Reshaping a nanobody against a YdaS/YdaT antitoxin

A methionine, flanked by leucine and arginine on a helix, marks one face of the target, a putative YdaS/YdaT antitoxin from Oxalobacteraceae. All structures here are predicted, and every change in binding is a computational model's estimate rather than a measurement.

Target: MSPKSKSHTGIAAAVAAAGTQDKLAKDLGVTQPAVQKWCKQGWVPLMRAGQIEALYNISRTRLANPKIVALLGTTSKAAT

Starting nanobody: QVQLQESGGGLVQAGGSLRLSCAVSGSYSSIRVMDWYRQAPGKQRELVASLLYTGSALYADSVKGRFTITRDNAKNTVYLQMNSLKPEDTAVYYCHARLPPSSSRPPIPHYWGQGTQVTVSS

Folding the sequences together gives this model.
């Protein structure tokens, strides 16, 4: 699976839920270039992942840096 | 429709502690995210801590282990306990709330307090 297919990332889902990158930026109180950077890299900082999850109901595990999520993976699903 | 009022700022020596309060009032159904931001002179405003409606708390790396965000539902107040303060924590601290999305699309309603000054002397 190529990492170039960003349409299934959590940040892509957040942009789709907001409508545009600019609208998502306004909802989060950040700049549109910051959202564009997140879209390009495919993940958001962990604090923003939690906020987006709380606002748009998108799992933070789909939003955060996959390397960080993998390091914390032993606690995934622990809230069940 | 949401008003936020910060208090508890002031001058404190390095290594000291302060507790900031954010009293929440007005007419609203729920708040999804309560944040503290800070802005030092000449710097961009930065996110310091977030308290999610689930009870989960998130912190910037620069304050982890020193700052704690909590909520007292009975007083409708959010707190930021700041311990082991450093001169670099000097800033105006802002409380910020984000409400759930309405049936309409963005923007999500959000509200700011007026800020409270924290000054940490060496």

Numbering runs sequentially along each chain, without an antibody scheme. Each candidate makes a replacement in the working design, the best nanobody so far, and is compared with it.

1. R32T exchanges a long, positive CDR1 side chain for a short, polar one. The starting nanobody cannot be placed reliably on the target, so R32 has no assignable partner. The predicted effect is negative. This candidate's placement is also uncertain, leaving no contacts to explain the result, and R32 stays.

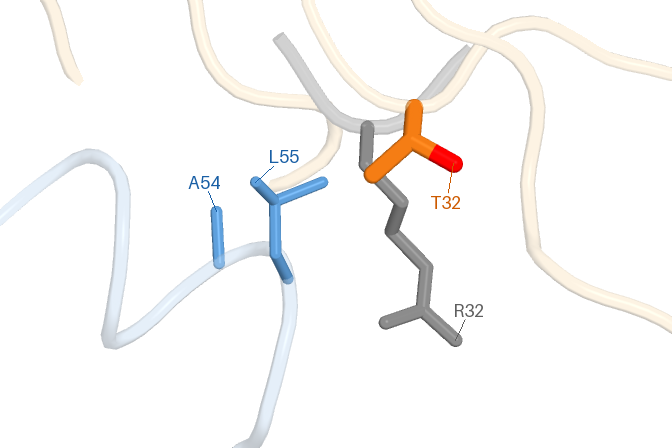
R32T near target A54 and L55, with the old side chain gray, the new one orange and target residues blue. Here and below, any dashes link polar atoms that lie close in one sampled model; a bond that most other predictions lack is treated as absent in the text.

2. P101I replaces a CDR3 proline, whose contacts are likewise undefined, with isoleucine. The candidate is a far better predicted binder. It settles into a defined pose, where I101 forms a backbone-to-backbone hydrogen bond with target L55 and rests against target Y56. Unlike proline, isoleucine offers a backbone NH and a branched hydrophobic side chain, and either may help anchor the loop. P101I enters the working design.

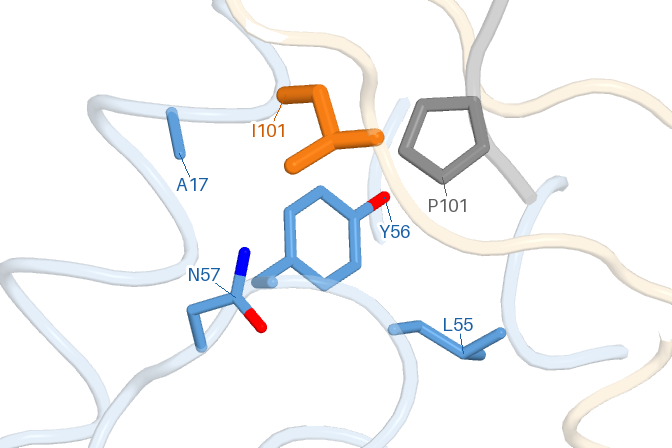
P101I with target A17, L55, Y56 and N57.

3. R32N shortens the CDR1 arginine, which now lies against target A54 and hydrogen-bonds to its backbone. A much weaker binder is expected. No reliable pose remains. Asparagine can donate hydrogen bonds, but it probably lacks the reach to preserve this one.

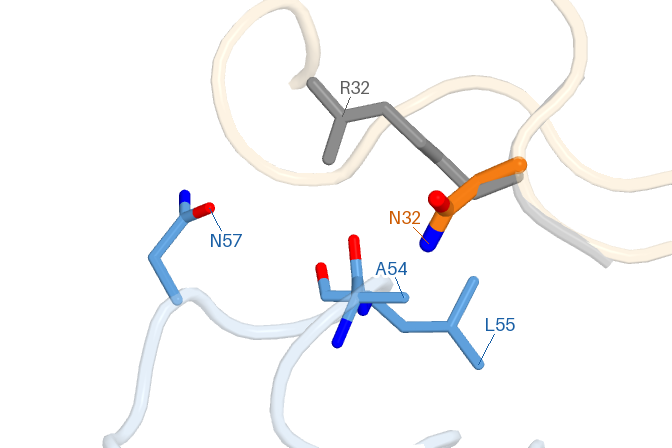
R32N laid onto the earlier design's pose, with target A54, L55 and N57.

4. L52S puts a small hydroxyl side chain in CDR2, where leucine covers target G50. The predicted effect is strongly negative, and the nanobody's placement becomes uncertain. Glycine leaves a shallow hollow on a helix, which leucine plausibly fills and serine cannot.

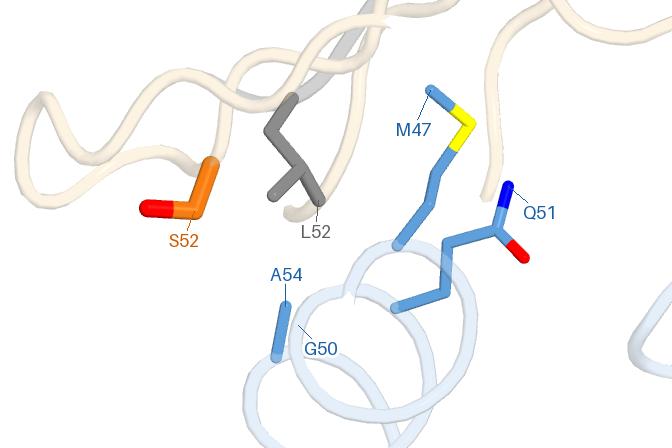
L52S with target M47, G50, Q51 and A54.

5. L52R swaps the same leucine over target G50 for a long, charged residue. This candidate is a far poorer predicted binder, with no dependable pose. Since both a smaller polar residue and a larger charged one lose, the position seems to need a snug hydrophobic fit. L52 stays.

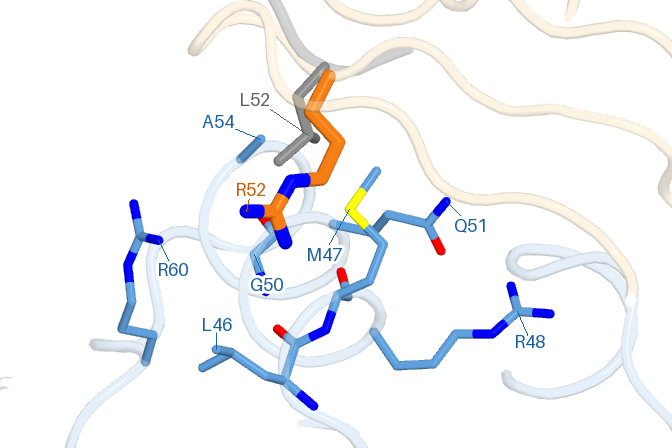
L52R laid onto the earlier design's pose, with target L46, M47, R48, G50, Q51, A54 and R60.

6. R32K keeps the positive charge of the CDR1 residue that bonds to the backbone of target A54. The candidate is expected to be a much weaker binder, and it cannot be placed with confidence. Charge alone appears insufficient. With threonine and asparagine also losing, arginine's combination of length and a flat, hydrogen-donating tip is the likely requirement.

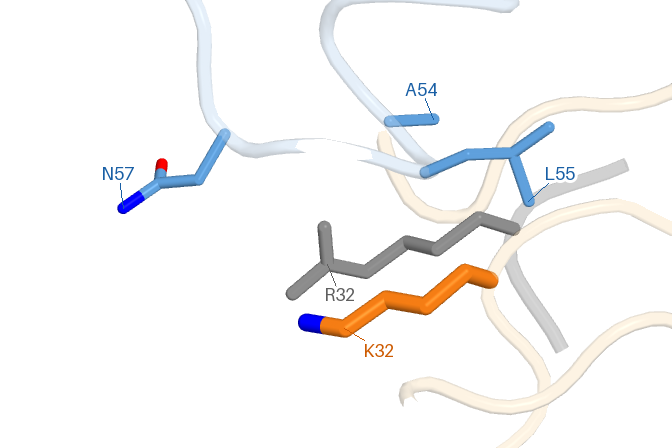
R32K with target A54, L55 and N57.

7. R98N alters a CDR3 arginine that bonds to the backbone of target D27, leans on target L55 and sits near the like charge of target R48. The predicted effect is negative. N98 keeps the D27 and L55 contacts without that charge. Elsewhere, binder Y37 gains hydrogen bonds to target R48 and the L28 backbone, and binder L47 meets R48. These apparently helpful contacts do not explain the loss.

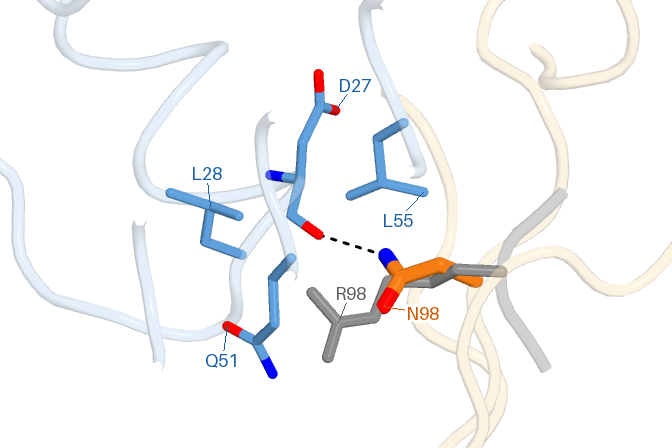
R98N with target D27, L28, Q51 and L55.

8. L58I moves a branch point in the CDR2 side chain that rests on target M47. The result is a far poorer predicted binder without a settled pose. Isoleucine is similarly hydrophobic but branches next to the backbone, so the fit against methionine may depend on leucine's exact shape.

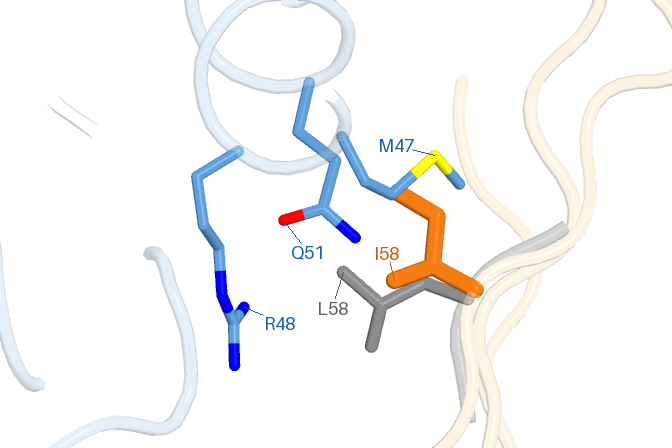
L58I laid onto the earlier design's pose, with target M47, R48 and Q51.

9. R98G removes the CDR3 side chain that reaches target L55 and the D27 backbone. The predicted effect is strongly negative. G98 only grazes L55. Binder Y37 gains contacts with target L28 and R48, but binder S50 loses its hydrogen bond to target Q51, and binder I108 leaves target Y56. Glycine probably opens a gap and loosens the loop.

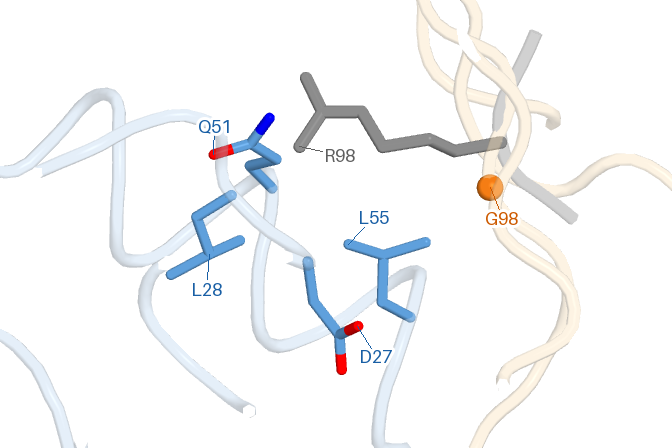
R98G with target D27, L28, Q51 and L55.

10. P107W places a large aromatic residue in CDR3, where proline makes no lasting contact with the target. A stronger binder is expected. W107 has no stable target partner either, so direct contacts do not account for the gain, although a change in loop shape might. The working design now carries P101I + P107W.

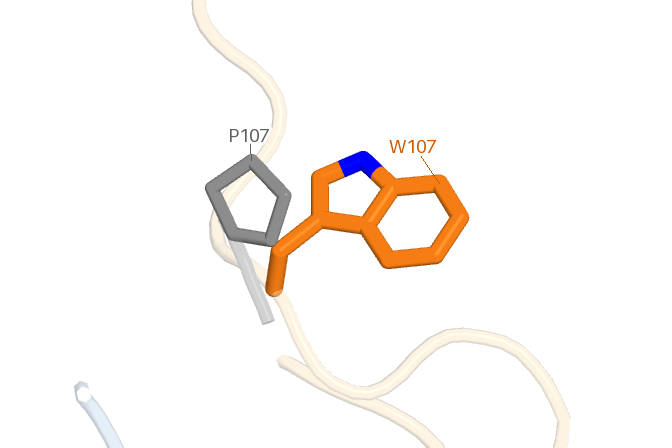
P107W, with no target residue close enough to be drawn.

11. Y53R replaces a CDR2 tyrosine that lies against target A54. The candidate is a poorer predicted binder. R53 finds no consistent partner, suggesting that a flat ring covers alanine's methyl group better than a flexible, charged chain does. Y53 stays.

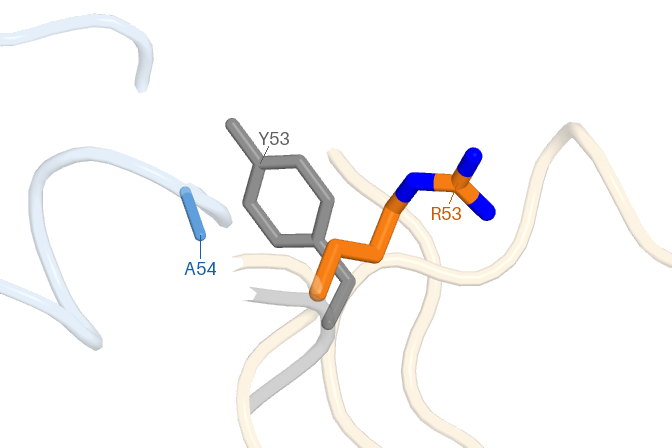
Y53R with target A54.

12. R98M puts an uncharged, flexible chain in place of the CDR3 arginine, which now touches target L55 and bonds to the backbones of target D27 and L28. The predicted effect is positive. M98 nestles against target Q51 and L55, and the pose shifts. Binder V33 now touches Q51, binder D35 hydrogen-bonds to it, and binder L47 meets target M47. Binder R32, L52 and S56 lose their packing against target A54, Q51 and M47, respectively. Given the losses with asparagine and glycine, a long, largely nonpolar chain seems to suit this position. R98M joins the working design.

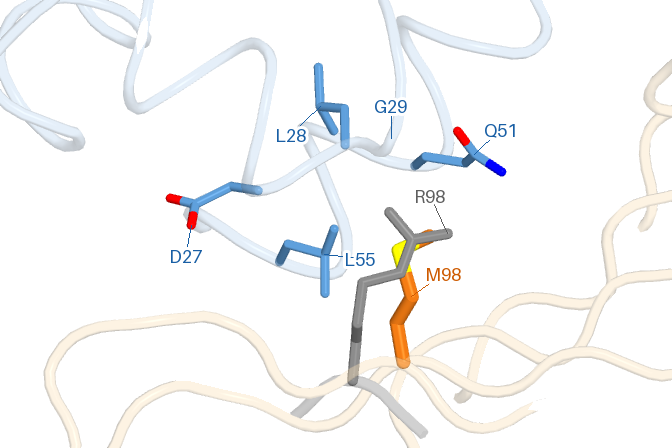
R98M with target D27, L28, G29, Q51 and L55.

13. V33K introduces lysine where a compact CDR1 valine sits against target Q51 and L55. This candidate is expected to be a much weaker binder. Its pose is no longer well defined, probably because this close-fitting spot has too little room for lysine and too little water for its charge.

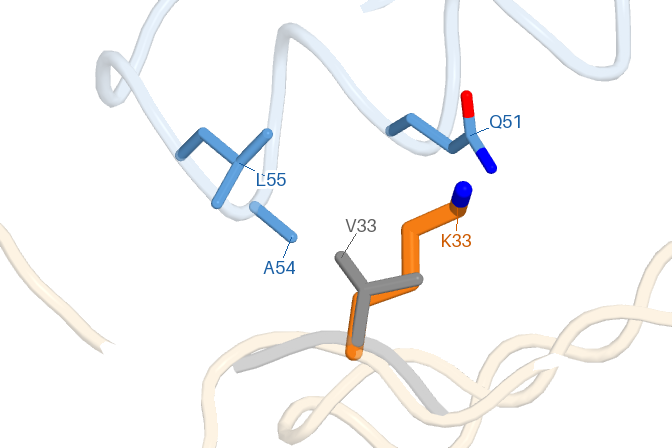
V33K laid onto the earlier design's pose, with target Q51, A54 and L55.

14. L99A trims a CDR3 leucine that only brushes target L55. Predicted binding is essentially unchanged. A99 has the same marginal contact, while binder R32 regains packing against target A54 and binder I108 loses its backbone hydrogen bond to target D27. The leucine's bulk appears dispensable, but without a gain the working design keeps L99.

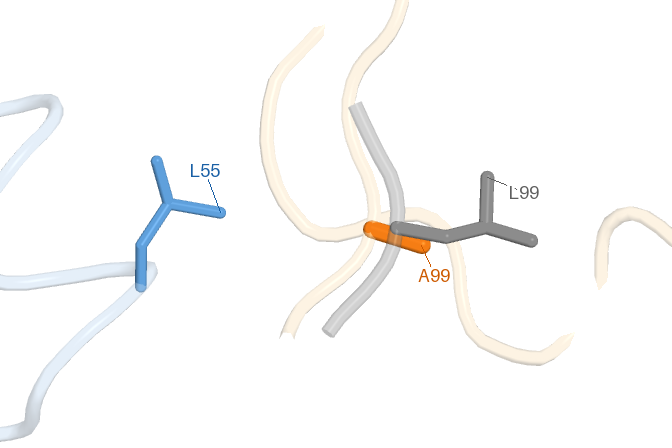
L99A with target L55.

15. I108E puts a negative charge in CDR3, where isoleucine lies against target D27 and L55 and makes a backbone hydrogen bond to D27. The predicted effect is negative. E108 has no lasting contact, and binder P106 loses its backbone bond to target K23, although binder I101 gains packing against target D27, L55 and Y56. Repulsion from D27 and the loss of hydrophobic surface are plausible causes.

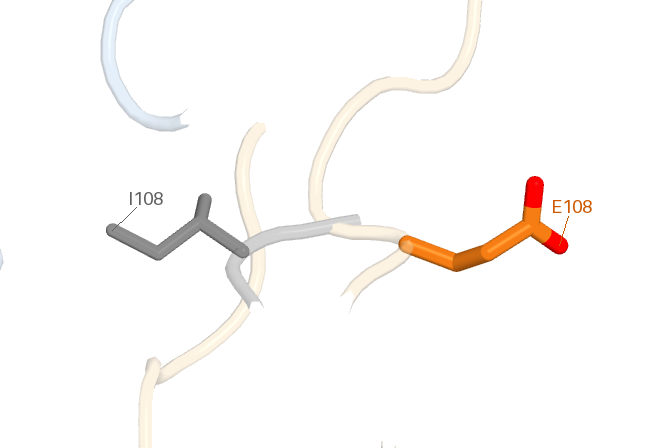
I108E, with the old binder laid onto the new pose and no target residue close enough to be drawn.

16. D35Y replaces the CDR1 aspartate that hydrogen-bonds to target Q51 with a bulky ring. The candidate is a far poorer predicted binder. In a shifted pose, Y35 bonds to the backbone of target D27 and touches target L28. Binder R32, L52 and M98 gain packing against target A54, Q51 and D27, respectively, while binder V33, L47 and L52 lose it against target Q51, M47 and A54. Tyrosine likely disrupts the fit around Q51, and D35 stays.

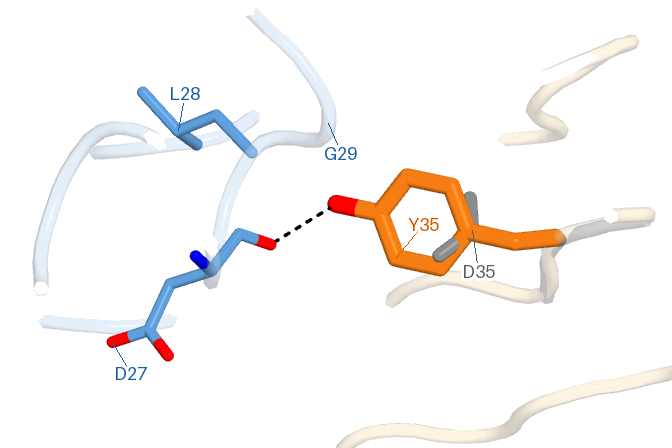
D35Y, with the old binder laid onto the new pose beside target D27, L28 and G29.

The best design overall carries R98M + P101I + P107W. It is a far better predicted binder than the starting nanobody and has a confidently modelled interface.

Final nanobody: QVQLQESGGGLVQAGGSLRLSCAVSGSYSSIRVMDWYRQAPGKQRELVASLLYTGSALYADSVKGRFTITRDNAKNTVYLQMNSLKPEDTAVYYCHAMLPISSSRPWIPHYWGQGTQVTVSS

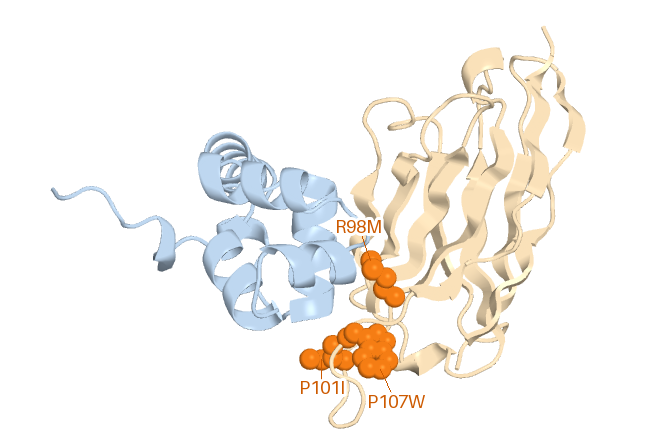
The final complex, with the target pale blue, the binder pale orange and side chains that differ from the start as orange spheres.

Against this target, the predictions favor close hydrophobic cover of the helical stretch from L46 to Y56. Binder L58 and framework L47 meet target M47, binder L52 covers target G50 and A54, and binder Y53 adds its ring at A54. Compact V33 and long, uncharged M98 on the binder fit against target Q51 and L55. In CDR3, isoleucine at 101 and tryptophan at 107 are preferred to proline, the latter for no clear structural reason.

Polar contacts complete the modelled fit. Binder R32 reaches the backbone of target A54, binder D35 and S50 bond to target Q51, and binder S56 bonds to target R60. Binder P106, I108 and H110 hold the neighboring target patch of K23, D27 and L28.

The predictions argue against new charges at binder positions 33, 52, 53 and 108, small residues at 52 and 98, and a bulky ring at 35. They also favor exact side-chain shape over general resemblance, with arginine rather than lysine at 32 and leucine rather than isoleucine at 58.